# Exploring mutations in a minibinder against a DUF6173 family protein

The target was a DUF6173 family protein from Rhodobacterales.

Target sequence: MTDRPTLKPEARAVRTDCNEGDCAENQPLPEAIARGQANQKSPAEWAYLRLALYLRKFEEQLDSEHEVGIGVAGSEAGALHIRGVGYFAPDLVTFYGLDQHGAKTQLIQHVSQLNVMLKAVPKQAETAERIGFQLASRIEADGEAEAAAAGGEGGAGGGEAGAAAG

Starting minibinder: SRRYRLEVEKTDSLLVIRIFDEDDRVALRGDFFLKAIKSPEDLLDLVYIALVIMGAEDPDEVIEEARKRLGANFTVLPFNARQ

The predicted pose of the binder on its target:
Amino acid sequence: MTDRPTLKPEARAVRTDCNEGDCAENQPLPEAIARGQANQKSPAEWAYLRLALYLRKFEEQLDSEHEVGIGVAGSEAGALHIRGVGYFAPDLVTFYGLDQHGAKTQLIQHVSQLNVMLKAVPKQAETAERIGFQLASRIEADGEAEAAAAGGEGGAGGGEAGAAAG
Amino acid sequence: SRRYRLEVEKTDSLLVIRIFDEDDRVALRGDFFLKAIKSPEDLLDLVYIALVIMGAEDPDEVIEEARKRLGANFTVLPFNARQ
Repeated sequence: MTDRPTLKPEARAVRTDCNEGDCAENQPLPEAIARGQANQKSPAEWAYLRLALYLRKFEEQLDSEHEVGIGVAGSEAGALHIRGVGYFAPDLVTFYGLDQHGAKTQLIQHVSQLNVMLKAVPKQAETAERIGFQLASRIEADGEAEAAAAGGEGGAGGGEAGAAAG
Repeated sequence: SRRYRLEVEKTDSLLVIRIFDEDDRVALRGDFFLKAIKSPEDLLDLVYIALVIMGAEDPDEVIEEARKRLGANFTVLPFNARQ
């Protein structure tokens, strides 16, 4: 048996927290996810999401004089000062930045060969940028908006069910 | 050809480019730090690259519309792409 990721999204989001009307079991989002929303994300999108988390975790350990840069092993381009992160479904992850000479650079990696290093680099301005925190926060906000939109399609009756569960 | 929807959004810190297919799935996404966008042309270059990657039939036409809306914080532009 080789490494096979489980498609049981509850492994990452198993929740036991519940309050009135906010139980995961009572929200349409869990149903949309169980119906195969987790299977609708491409490998590129999944890698993008996890890279955002790695960036944030790396940044949490940096002092105020450093920020995160991205490098490729063996590259003489050195670390890129990240200017953007993205993906092109189904299988490409992209990084946008400037190399050590100030040249605009795009790094494109297939998910099966993803090989980047996170590096502590000196901040470029008075305040160190927290790229991963900003990116992860936006991704989380997008996920919440997606959940609300899915729930909003059937959200007209939300108040009654909470009383019963209570 | 296939039809897509380009969304360009500026927040306080990020420029977010997303291209949605007809099922509202994100086919392409880029998050760029606004501090790194030094000019309107830098923004338009990023949009142009995304359109070319998607195979847009008339990328110059979409760029013209994007240019007209550079002051907006949220822009939606439909386009067709070659398959």

All structures and binding outcomes described here were computed, and none was measured.

## V16I and G30N

The first variant changed binder V to I at position 16 and G to N at position 30. V16 had rested against target R138, while G30 grazed target V85 and G86. The pair was predicted to diminish binding sharply. I16 kept its contact and N30 hydrogen-bonded to target T94, but the added bulk may have fitted poorly.

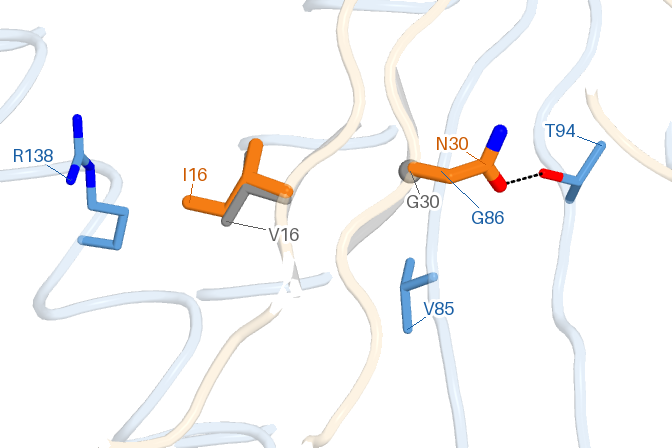
G30N and V16I near target V85, G86, T94 and R138, with old side chains gray, new ones orange and target residues blue. In every panel, a dashed line is a polar contact in that particular model; the text counts only contacts that most of the models share.

## A27W and D45Q

Next came A to W at position 27, whose backbone hydrogen-bonded to target A89, and D to Q at position 45, which brushed target K104. The modelled interaction got weaker. W27 kept the backbone bond but added no contacts, Q45 made no lasting ones, and binder F32 lost target G84.

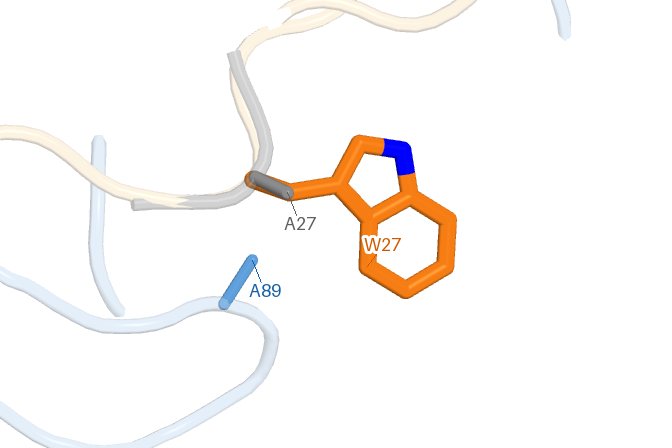
A27W beside target A89.

## F32L and F33L

This variant changed F to L at positions 32 and 33. F32 had touched target G84 and Y96; F33 had touched target I131 and Q134 and formed a backbone bond with R83. It was predicted to bind far worse. The binder shifted, with L32 retaining only Y96 and L33 keeping the backbone bond while lying against target R83, E129 and I131. Losing one or both rings may have unsettled the fit.

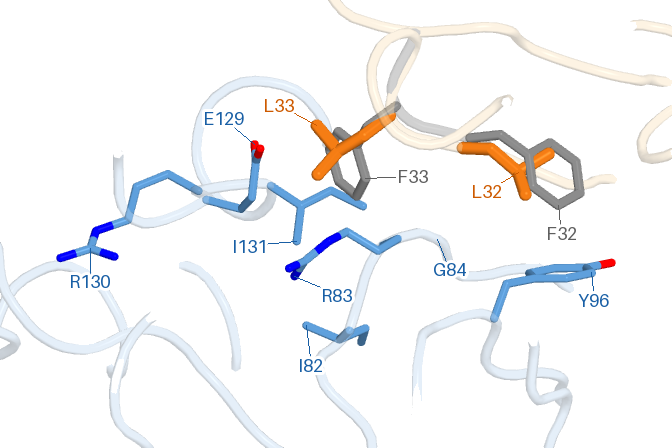
F33L and F32L among target R83, G84, Y96, E129 and I131.

## L14Q and V16W

Two binder residues against target R138 were replaced: L to Q at position 14 and V to W at position 16. The combination was predicted to be strongly deleterious. W16 still met R138, Q14 hydrogen-bonded to target Q134 instead, and binder F32 lost target G84. Compact nonpolar groups may better suit the arginine's hydrocarbon stem.

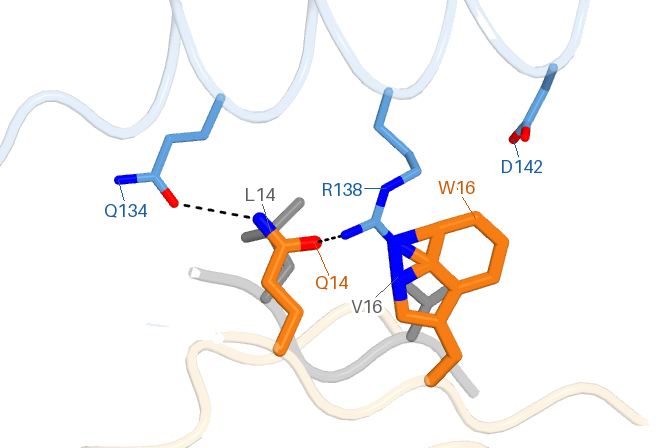
L14Q and V16W near target Q134 and R138.

## A27Y and R29W

The mutations were A to Y at position 27, the backbone partner of target A89, and R to W at position 29. R29 had hydrogen-bonded to target Y48, lain against Y48 and Y87, paired backbones with Y87, and formed a salt bridge with D142. The modelled interaction got much weaker. The binder could not be placed reliably, so its contacts were unknown, though tryptophan could not have supplied that salt bridge.

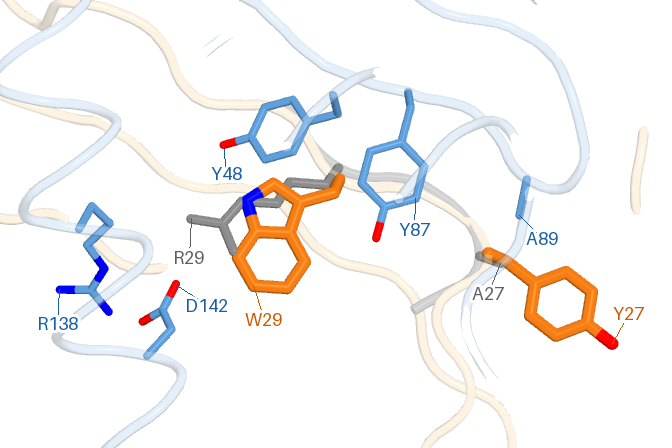
R29W and A27Y with target Y48, Y87, A89 and D142.

## V16P and R25E

Here V to P at position 16, against target R138, accompanied R to E at position 25, at the edge of target Q40. A large loss of binding was predicted. The contacts persisted and did not explain it, but proline lacks a backbone NH and may have strained the binder's strand.

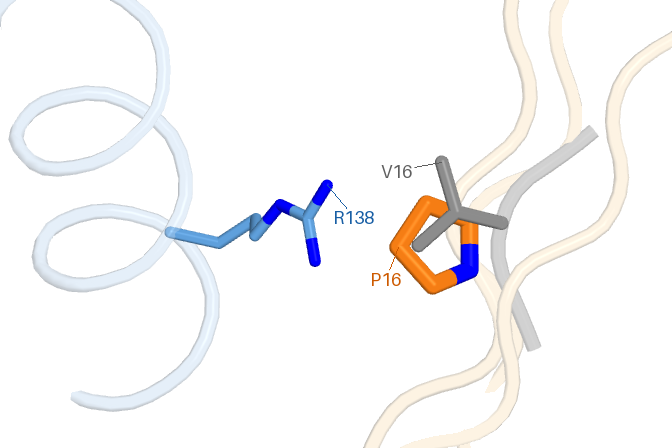
V16P beside target R138.

## R18K and G30F

This variant combined R to K at position 18, close to the like-charged target R138, with G to F at position 30, skimming target V85 and G86. It was predicted to bind much worse. K18 gained a salt bridge with target D142, but binder K35 lost one with target E129. F30 made only slight contact; as with asparagine, there may have been little room for a side chain.

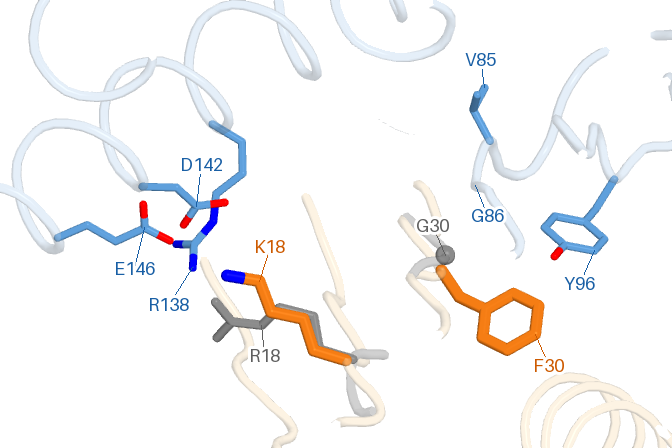
G30F and R18K near target V85, G86, R138 and D142.

## V26M and F33I

The mutations were V to M at position 26, against target Y87, and F to I at position 33, against target I131 and Q134. Together they were predicted to diminish binding greatly. M26 only grazed target Y87 and A89, while I33 kept its backbone bond and touched target R83, E129 and I131. Looser packing on Y87 or isoleucine's branched shape could have contributed.

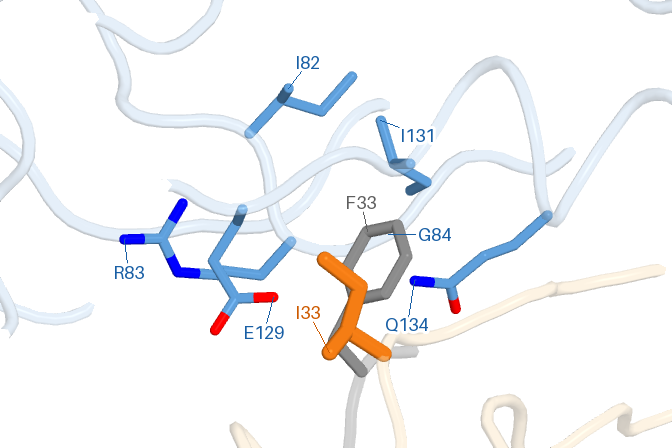
F33I among target R83, E129, I131 and Q134.

## E9Q and D31S

Two binder acids were replaced: E to Q at position 9 and D to S at position 31. E9 had formed a salt bridge with target R138; D31 had hydrogen-bonded to target Y48 and the V85 backbone and touched L135. The pair was predicted to be highly deleterious. No dependable binding arrangement emerged, perhaps because negative charge was needed around R138.

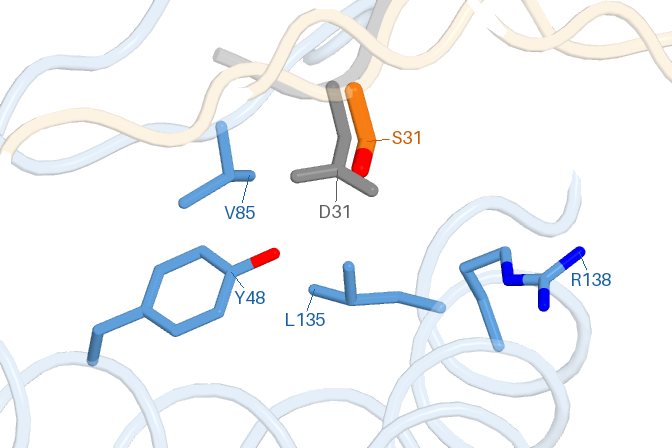
D31S with target Y48, V85, L135 and R138.

## D23G and F33L

This variant paired D to G at position 23, a loop site without lasting target contact, with F to L at position 33, against target I131 and Q134. It was predicted to boost binding and became the current lead, carrying both mutations forward.

L33 kept the backbone bond to target R83 and nestled against R83, E129 and I131, while binder S13 gained contact with target Q134. G23 stayed off the interface but may have eased the loop's turn, so neither mutation could take sole credit. Since L33 had also appeared with L32, that earlier loss probably involved position 32.

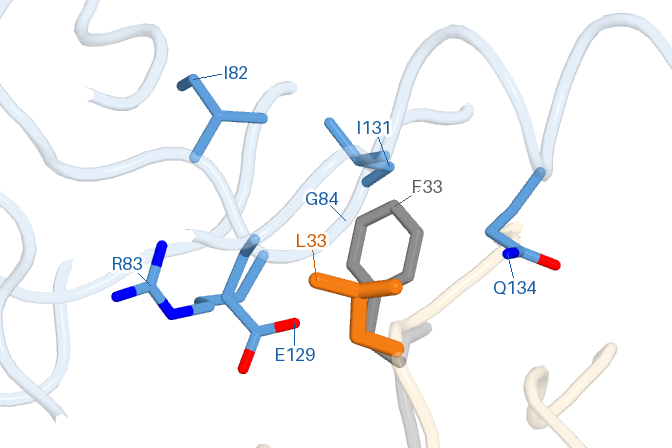
F33L among target R83, E129, I131 and Q134.

## L14E and R18K

The current lead received L to E at position 14, against target Q134 and R138, and R to K at position 18, near R138. The modelled interaction weakened. E14 and K18 formed salt bridges with target R138 and D142, respectively, but binder S13 lost its hydrogen bond and packing with Q134. Exposed ion pairs compete with water and may not have repaid the lost packing.

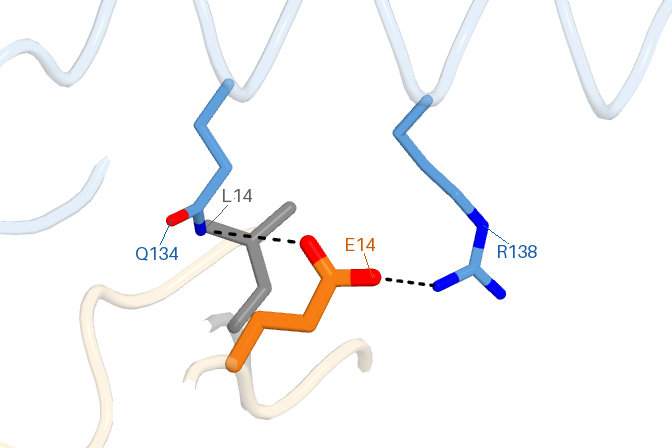
L14E near target Q134 and R138.

## R29H and D42P

Two salt-bridging binder residues changed: R to H at position 29, the partner of target D142, and D to P at position 42, the partner of target K104. The variant was predicted to bind far worse than the current lead. H29 kept the contacts with target Y48 and Y87, but both bridges vanished. New ones, from binder R18 to D142 and binder D31 to target R138, evidently did not compensate, and proline may also have disturbed the binder's helix.

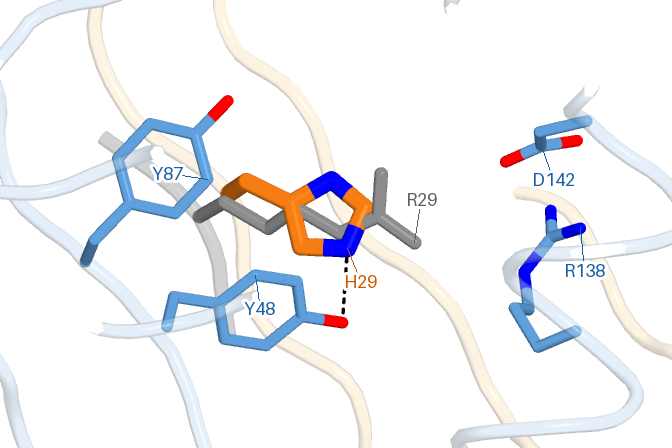
R29H with target Y48, Y87, R138 and D142.

## L28K and D31L

Next were L to K at position 28, against target F88, and D to L at position 31, which hydrogen-bonded to target Y48. Predicted binding fell steeply. K28 still touched F88, and L31 met target L135 and R138 but lost the Y48 bond. Binder S13, L14 and V26 also lost packing. Both new side chains may have mismatched their surroundings in polarity.

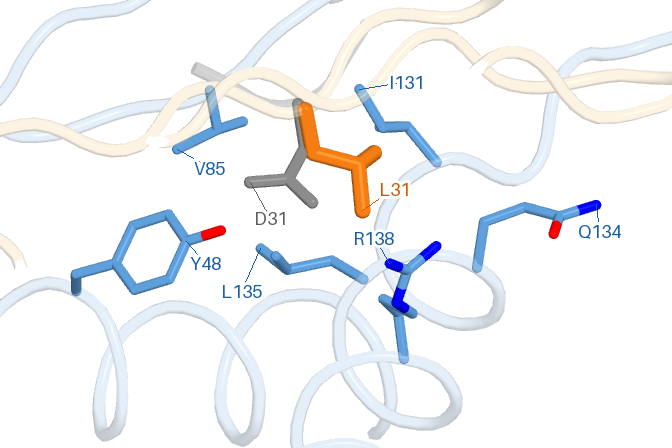
D31L with target Y48, V85, L135 and R138.

## L28M and D31L

This time L to M at position 28, against target F88, accompanied D to L at position 31, the partner of target Y48. These too were predicted to be strongly deleterious. M28 retained F88, but neither L31 nor binder R29 hydrogen-bonded to Y48. The loss with a nonpolar residue at 28 cast suspicion on the shared L31, although it was never tested alone.

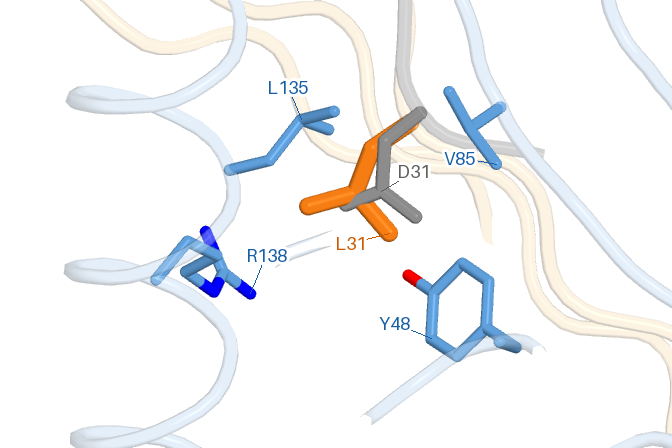
D31L near target Y48, L135 and R138.

## V26Y and A27E

The mutations were V to Y at position 26, against target Y87, and A to E at position 27, backbone-bonded to target A89. The modelled interaction became far weaker. Both contacts survived, leaving the loss unexplained.

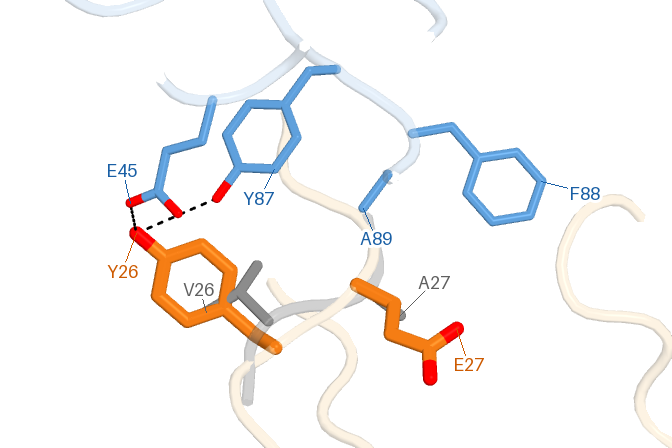
A27E and V26Y near target Y87 and A89.

## V26A and D42L

This variant changed V to A at position 26, against target Y87, and D to L at position 42, salt-bridged to target K104. It was predicted to bind much worse. A26 scarcely reached Y87, and L42 touched K104 without balancing its charge. Either change could have outweighed the new contact between binder T11 and target R138.

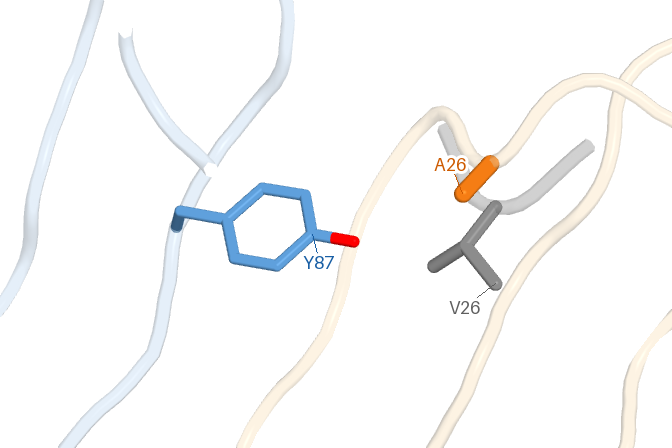
V26A beside target Y87.

## K35S and F74L

Here K to S at position 35, salt-bridged to target E129, joined F to L at position 74, which had no lasting target contact. The pair was predicted to be beneficial, and both mutations entered the current lead. S35 hydrogen-bonded to E129, while L74 remained off the interface. A short side chain may have cost less to immobilize than lysine, or L74 may have helped the binder's own fold.

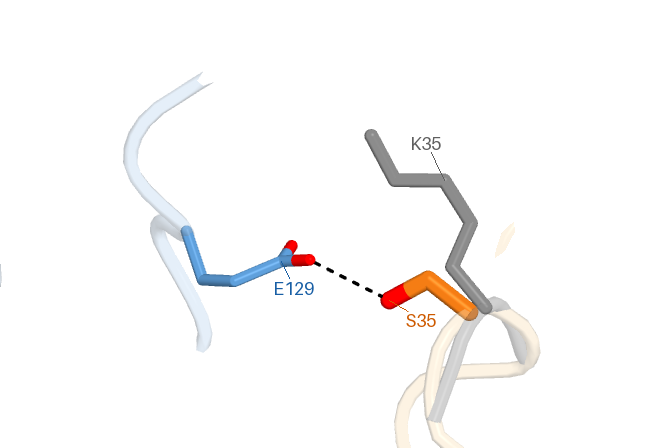
K35S beside target E129.

## The resulting design

The best design carried D23G, F33L, K35S and F74L. It was predicted to bind far better than the starting minibinder, with a confidently modelled interface.

Final sequence: SRRYRLEVEKTDSLLVIRIFDEGDRVALRGDFLLSAIKSPEDLLDLVYIALVIMGAEDPDEVIEEARKRLGANLTVLPFNARQ

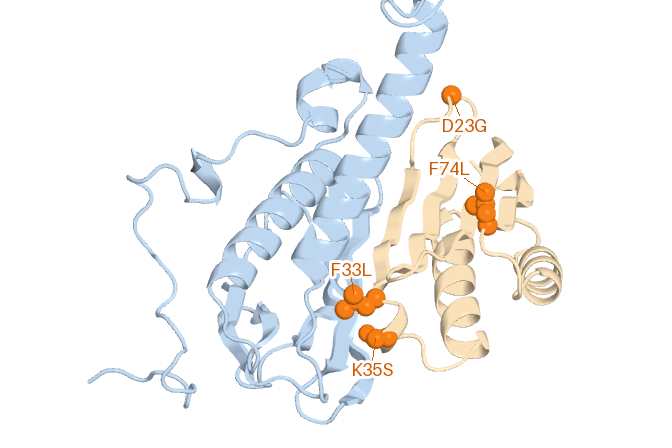
The final complex, with the target pale blue, the binder pale orange and side chains that differ from the start as orange spheres.

## What the target wants from a binder

The predictions favored a binder strand running along the target's own, with backbone bonds from binder positions 27, 29, 31 and 33 to target A89, Y87, V85 and R83. Because mutations came in pairs, the individual side-chain preferences remained inferences.

Along this stretch, the favored designs had compact V26 against target Y87, small A27 and G30, and F32 against target Y96. R29 and D31 both hydrogen-bonded to target Y48, with R29 also reaching target D142. Leucine suited position 33 beside target I131, and serine suited position 35 beside target E129.

Elsewhere, the models favored nonpolar L14 and V16 plus acidic E9 around target R138, acidic D42 opposite target K104, and nonpolar L28, I53 and M54 against target F88.

The predictions argued against bulk at binder positions 16, 27 and 30, polar replacements for L14, proline at 16 or 42, and losing the ring at 32 or the charges at 9, 29, 31 and 42. A new hydrogen bond or salt bridge was often not enough to improve predicted binding.